The target is the ATP synthase epsilon chain from an unclassified Candidatus Peregrinibacteria.

Target sequence: MAFKFQITTPEKIVHTSMADSVTVPTADGEITILSNHMPLISAVKIGVLHVKHGKEEIYMAVDGGILKMDKGGLMILANSAERADDLIEEQVRKAQEDAKKAMEEKRTGTVEFTQAFAALERETMKLRAIRRSRSARGGSMSTNIGE

Starting minibinder sequence: MDREGKRAIKRIMQAFKRFMEANPGWTEEDLETFANAAVEIFSAIGYDPEEVREEIDKEAEKIIQ

Predicted starting complex, target first:
Amino acid sequence: MAFKFQITTPEKIVHTSMADSVTVPTADGEITILSNHMPLISAVKIGVLHVKHGKEEIYMAVDGGILKMDKGGLMILANSAERADDLIEEQVRKAQEDAKKAMEEKRTGTVEFTQAFAALERETMKLRAIRRSRSARGGSMSTNIGE
Amino acid sequence: MDREGKRAIKRIMQAFKRFMEANPGWTEEDLETFANAAVEIFSAIGYDPEEVREEIDKEAEKIIQ
């Protein structure tokens, strides 16, 4: 049985579909929401979101937000959300490397370190979303990164 | 409340506005229910509930306009 799913950022509606399940990184850990899930409101944490509908699977990197599940379906309001299919792995790896270098150049405990760490975490989750999407399609031709 | 917290609230409320525009039929009670949930979530990460509510109410006025 499917339910309505929508994920929206301040800039746009990122995705709208029916879903059989949505796996979300939440404050309470990674949870999987099905059509009969009890009403729920939770904080969305940085991580990988996974949507299944029939044979279709979509992976997204998400960075913070609020989710709400009720009789109308699942709504996610995210600070950012990127579909794995829309990401270019080479660009994400470059951004990850740049964030790592920036983090290594900053003092622990400073605002600059915290910002660089957040950027690194975000790009790492993008790579993870890409890898999981590729693996779901029956294989990965990775040249540099494990999970 | 610091700048990062105010920005986060502003961004979530703008996302909520886009959601409501795509899902007509919302009520002021729906907005209040969301606002209460947002206060609870931001409070759990360390922000002062009253400051969070003030910032949410400020952004909500923009939605109602």

All structures and binding effects described here are model predictions, and experiments might show something different.

Predicted affinity for binder edit R11V: a large decline from the current lead, here the starting design. R11, in the binder's first helix, lies against target P10 and N79, forms a salt bridge with target E11, and hydrogen bonds to N79, including its backbone. The mutant cannot be placed on the target with confidence, probably because valine offers neither charge nor side-chain hydrogen bonds.

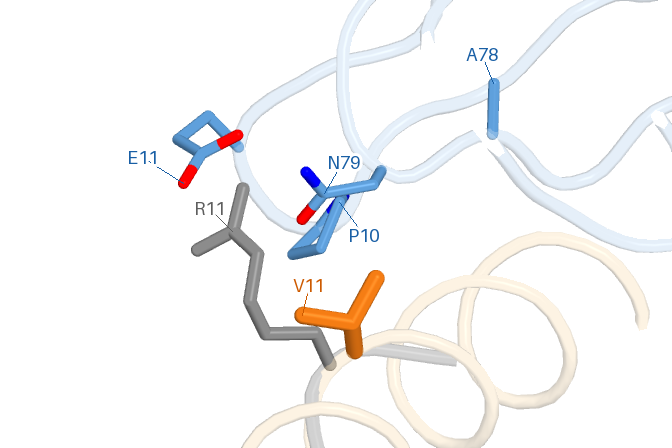
R11V overlaid on the earlier design's pose near target P10, E11 and N79, with the old side chain gray, the new one orange and target residues blue. Each close-up shows one of several predicted models, with close polar atoms joined by dashes; the discussion ignores those that don't recur across predictions.

When R11N is modeled, the complex is strongly destabilized relative to the current lead, and no reliable binding mode emerges. Asparagine can donate hydrogen bonds, but it is short and neutral. Polarity alone seems unable to replace arginine's links to target E11 and N79.

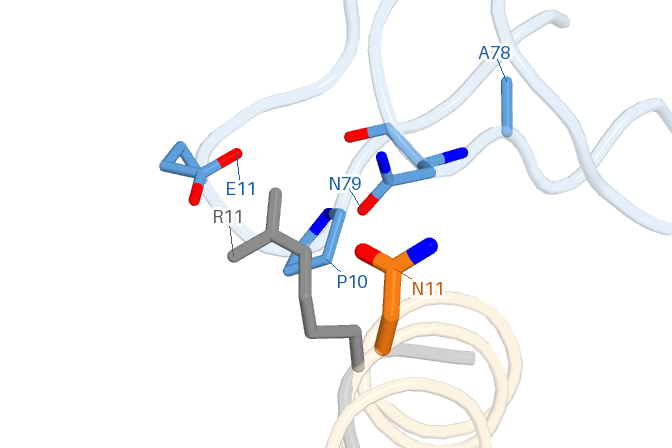
R11N overlaid on the earlier design's pose, with target P10, E11, A78 and N79.

F16W is predicted to bind much more weakly than the current lead. F16, also in the first helix, rests on L77 in a target strand, whereas the mutant's position on the target is uncertain. The larger, rigid indole may not fit against this hydrophobic surface.

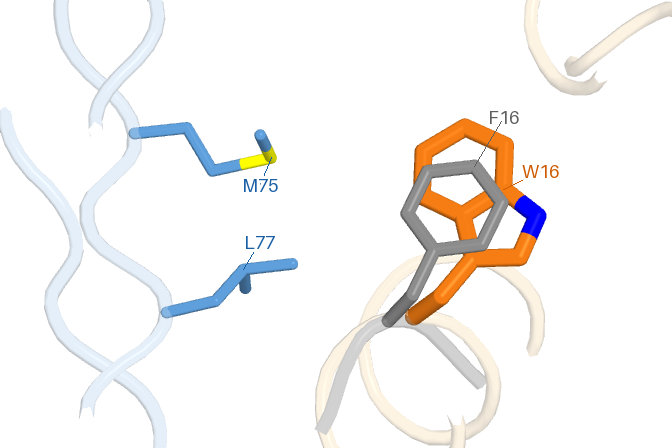
F16W overlaid on the earlier design's pose, with target M75 and L77.

In silico, the R11W mutant's affinity falls far below that of the current lead, with no dependable placement. Tryptophan supplies bulk that might cover target P10, but no positive charge to pair with target E11. Size is apparently no substitute for arginine's chemistry.

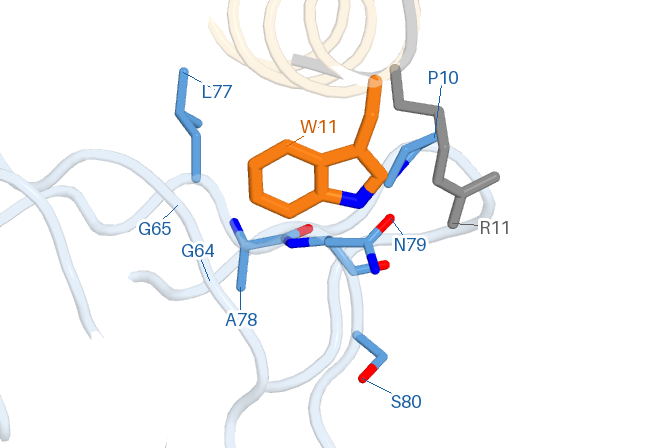
R11W overlaid on the earlier design's pose, with target residues including P10, L77 and N79.

Predicted affinity for F19V: a steep drop from the current lead. The ring of F19, further along the first helix, lies across target strand residues Q6 and M75. The mutant's binding mode is unresolved. Valine is probably too short to cover the same surface, and it is also less favorable in a helix.

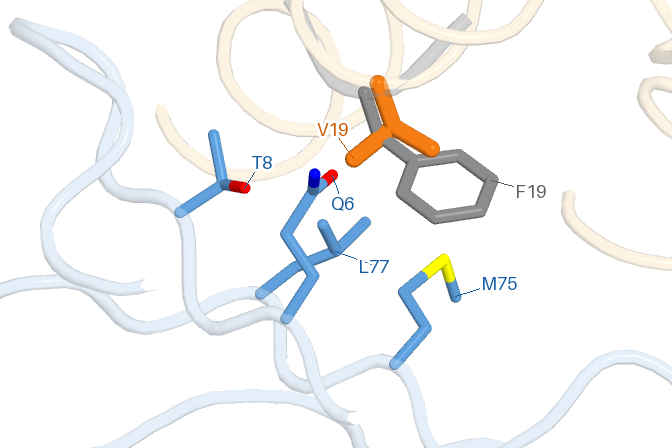
F19V overlaid on the earlier design's pose, with target Q6, T8, M75 and L77.

When F19Y is modeled, the complex is less stable than with the current lead. Tyrosine keeps the contact with target M75 but loses Q6, and binder R18 no longer lies against target P10. The added hydroxyl may shift the ring and disturb the neighboring packing.

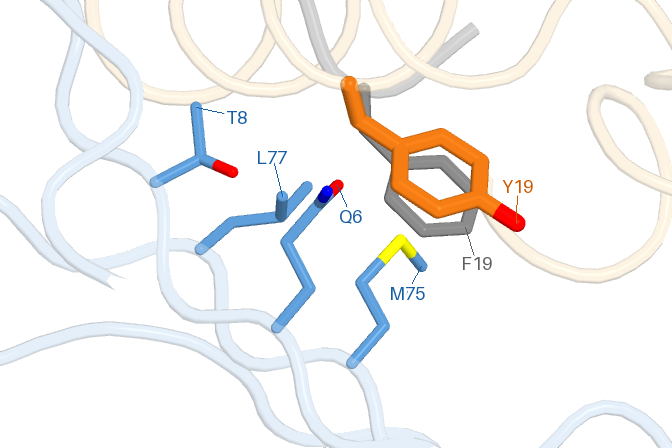
F19Y with target Q6, T8, M75 and L77.

R11S is computed to be far weaker than the current lead, and the mutant finds no convincing position on the target. Serine is unlikely to span the distance to target E11 and N79. Together with the valine, asparagine and tryptophan mutants, this suggests that the site needs both reach and positive charge.

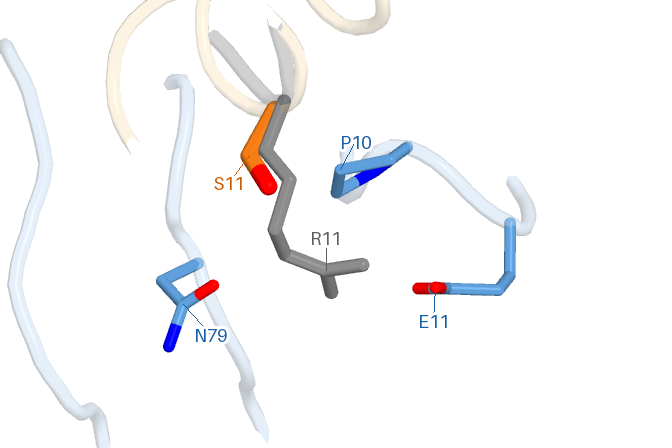
R11S overlaid on the earlier design's pose, with target P10, E11 and N79.

In silico, the A15L mutant's affinity declines sharply relative to the current lead. The methyl group of A15, in the first helix, nestles among target T9, P10 and L77. With leucine the complex is poorly defined, plausibly because the helix lies too close to the target here to admit a larger side chain.

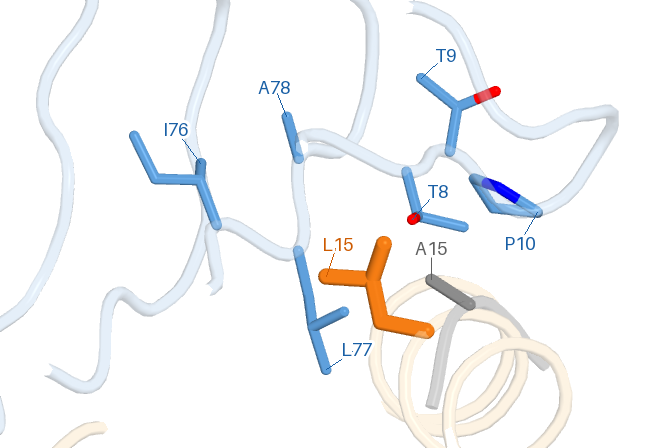
A15L overlaid on the earlier design's pose, with target residues including T8, T9, P10 and L77.

Predicted affinity for F16M: a large improvement over the current lead. Where phenylalanine touches only target L77, methionine reaches both L77 and M75. Binder A15 also gains a contact with target T8, and binder loop residue W26 meets target K68 and M75. A flexible hydrophobic chain may adapt to this surface better than either aromatic ring, letting the binder settle more closely. This mutant becomes the current lead, and M16 is carried forward.

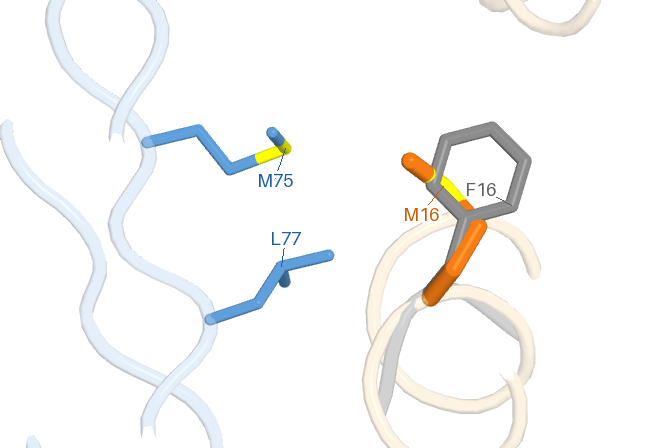
F16M with target M75 and L77.

When binder I41M is modeled, the complex is greatly destabilized relative to the current lead. Binder I41, in the second helix, sits against target strand residues S42, A43 and I66. The mutant has no trustworthy binding mode. Methionine preserves hydrophobicity, but its extra length may be hard to accommodate here.

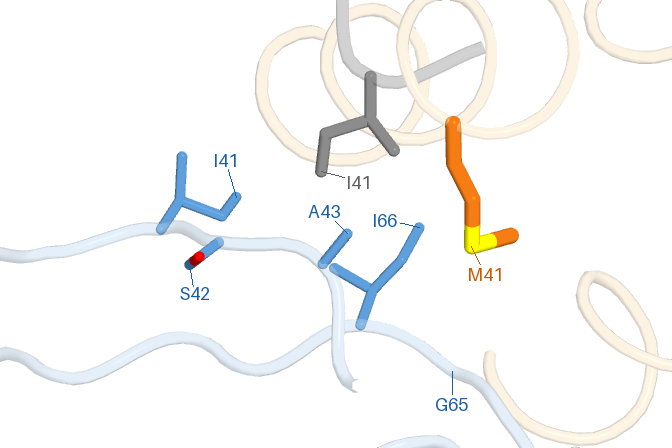
Binder I41M with target I41, S42, A43, G65 and I66.

Binder I41L is predicted to be much weaker than the current lead. Leucine still touches target S42, A43 and I66, although binder A15 loses its contact with target T8. These small differences do not readily explain so large a decline. Moving the branch point outward may place bulk where it nudges the binder out of position.

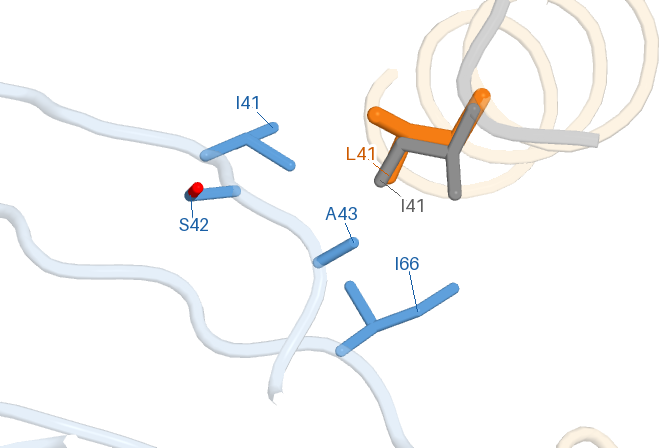
Binder I41L with target I41, S42, A43 and I66.

In silico, the A37N mutant's affinity is far below that of the current lead. A37, in the second helix, contacts target I41, while the mutant cannot be positioned reliably. Asparagine is a poor helix former and may bring a polar amide against this hydrophobic residue without a compensating interaction.

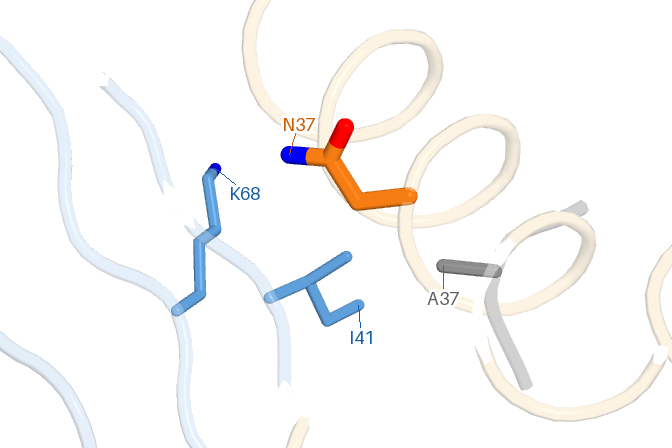
A37N with target I41 and K68.

Predicted affinity for F19L: a large decline from the current lead, in which F19 touches target Q6, M75 and L77. Leucine is hydrophobic and suits a helix, yet the mutant yields no well-defined complex. Alongside the valine and tyrosine results, this suggests that the site favors a flat ring without a polar substituent.

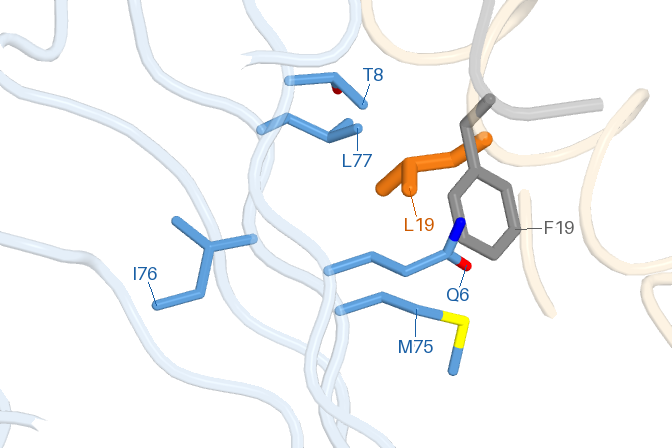
F19L with target Q6, T8, M75, I76 and L77.

When I12Q is modeled, the complex is strongly destabilized relative to the current lead. Binder I12, in the first helix, lies against target G65 and L77, and its replacement leaves the binding mode in doubt. Burying a polar amide on this nonpolar patch would probably be costly.

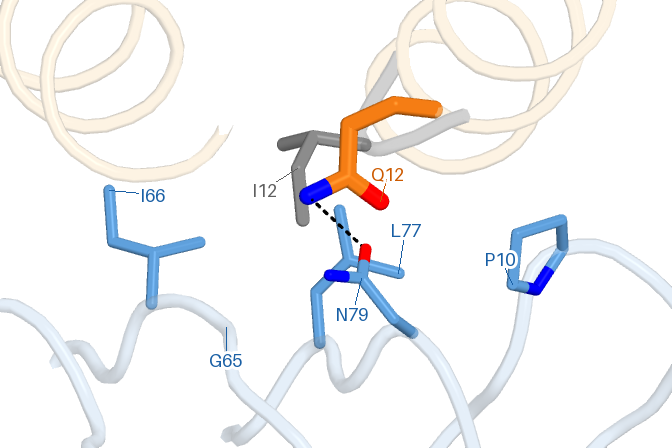
I12Q with target P10, G65, I66, L77 and N79.

A37E is computed to bind more strongly than the current lead. Glutamate keeps alanine's contact with target I41 and adds a salt bridge to target K68. Elsewhere, binder I12 gains target I66, binder A22 gains target I13, and binder I41 meets the target's own I41. Glutamate's length and negative charge, both lacking in asparagine, probably let it lie along the hydrophobic residue while pairing with the lysine. The mutant becomes the current lead, carrying both M16 and E37.

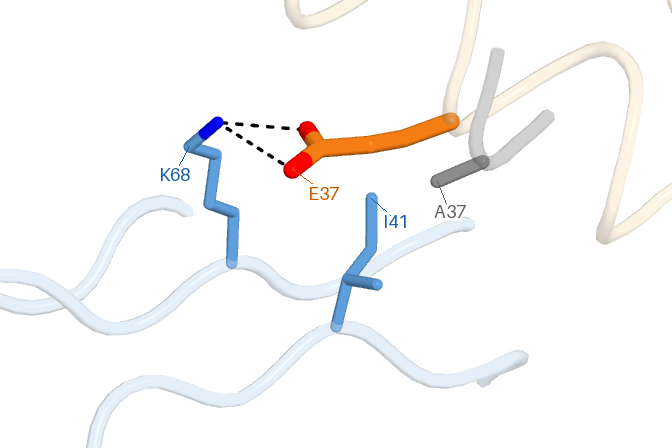
A37E with target I41 and K68.

In silico, the I12V mutant's affinity is about level with that of the current lead. Valine retains target I66 and L77 but loses G65. Binder F42 gains a contact with target I66, while binder R11 loses its packing against target N79. Unlike glutamine, valine preserves the branched, nonpolar character that this position appears to need. The current lead keeps I12.

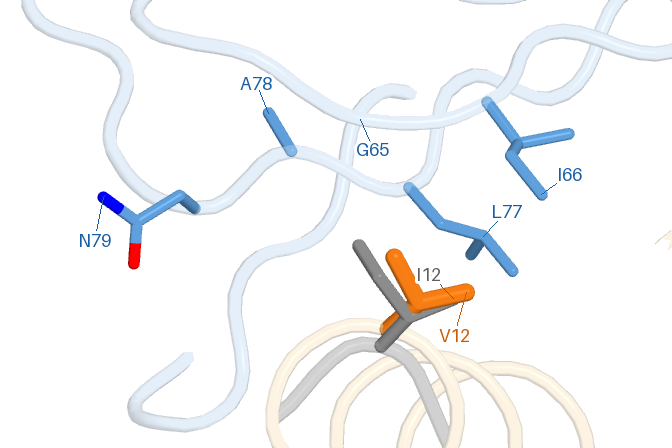
I12V with target G65, I66, L77, A78 and N79.

Predicted affinity for E37R: a steep drop from the current lead. E37 rests on target I41 and pairs with target K68, whereas the arginine mutant has no credible placement. Reversing the charge removes the salt bridge and would likely repel the lysine, supporting an electrostatic reading of glutamate's benefit.

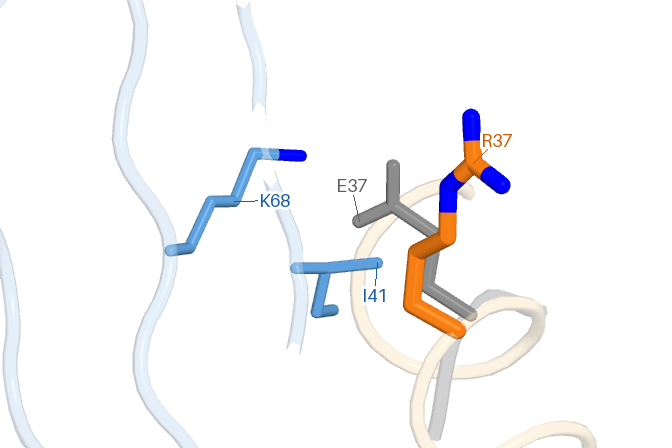
E37R overlaid on the earlier design's pose, with target I41 and K68.

When binder I41A is modeled, the complex is about as stable as with the current lead. Alanine keeps target S42 and I66 but gives up target I41 and A43, and binder I45 takes up a contact with A43. The site seems to tolerate less bulk better than longer or differently branched chains, although methionine and leucine were modeled before E37 was present. The edit is not retained.

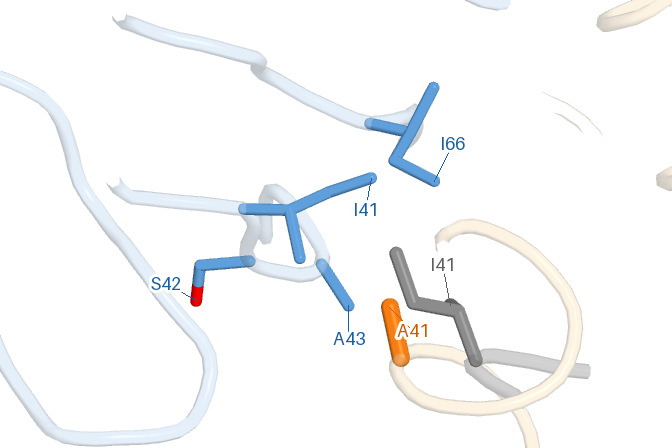
Binder I41A with target I41, S42, A43 and I66.

R18K is predicted to be roughly equivalent to the current lead. R18, in the first helix, contacts target T8, P10, E11, K12 and I13 and hydrogen bonds to the backbone of P10 and E11. Lysine keeps only the contacts with T8 and K12. The unchanged outcome is not explained by the contacts, and may mean that those hydrogen bonds contribute little overall. R18 stays in the current lead.

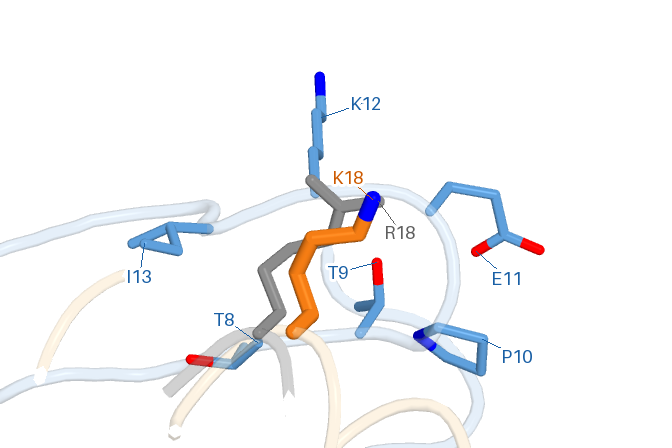
R18K with target T8, T9, P10, E11, K12 and I13.

The best design overall combines F16M and A37E. It has a confidently modeled interface and is predicted to bind far better than the starting design.

Final minibinder sequence: MDREGKRAIKRIMQAMKRFMEANPGWTEEDLETFANEAVEIFSAIGYDPEEVREEIDKEAEKIIQ

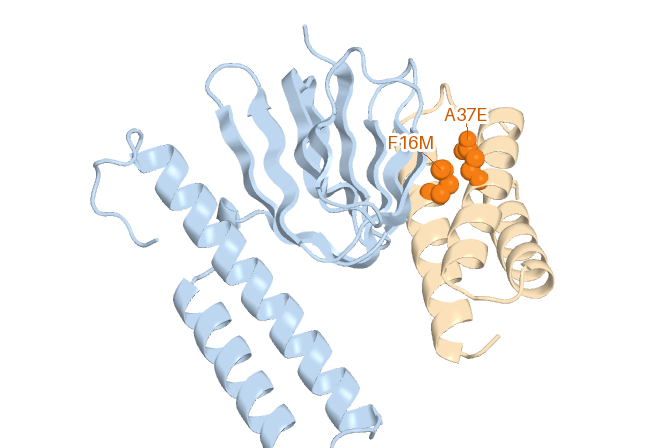
The whole final complex, with the target pale blue, the binder pale orange and the side chains that differ from the start as orange spheres.

For this target, the predictions favor a closely fitted hydrophobic face over strand residues I66, M75 and L77, flanked by complementary charges. On the binder's first helix, they favor arginine at position 11 to engage target E11 and N79, isoleucine or valine at 12, a small alanine at 15, flexible methionine at 16 against target M75 and L77, and phenylalanine at 19. Position 18 accepts either arginine or lysine. On the second helix, they favor glutamate at 37 opposite target K68, and isoleucine or alanine at 41. Binder F34 also lies on the hydrophobic patch, and binder N23 hydrogen bonds to target K4 and Q6, but neither is tested by an edit.

The predictions disfavor uncharged replacements at binder position 11, a polar amide at 12 or 37, added bulk at 15 or 16, and positive charge facing target K68. They also disfavor several seemingly conservative swaps: tyrosine, leucine or valine at binder position 19, and leucine or methionine at 41. At these sites, shape appears to matter as much as hydrophobicity.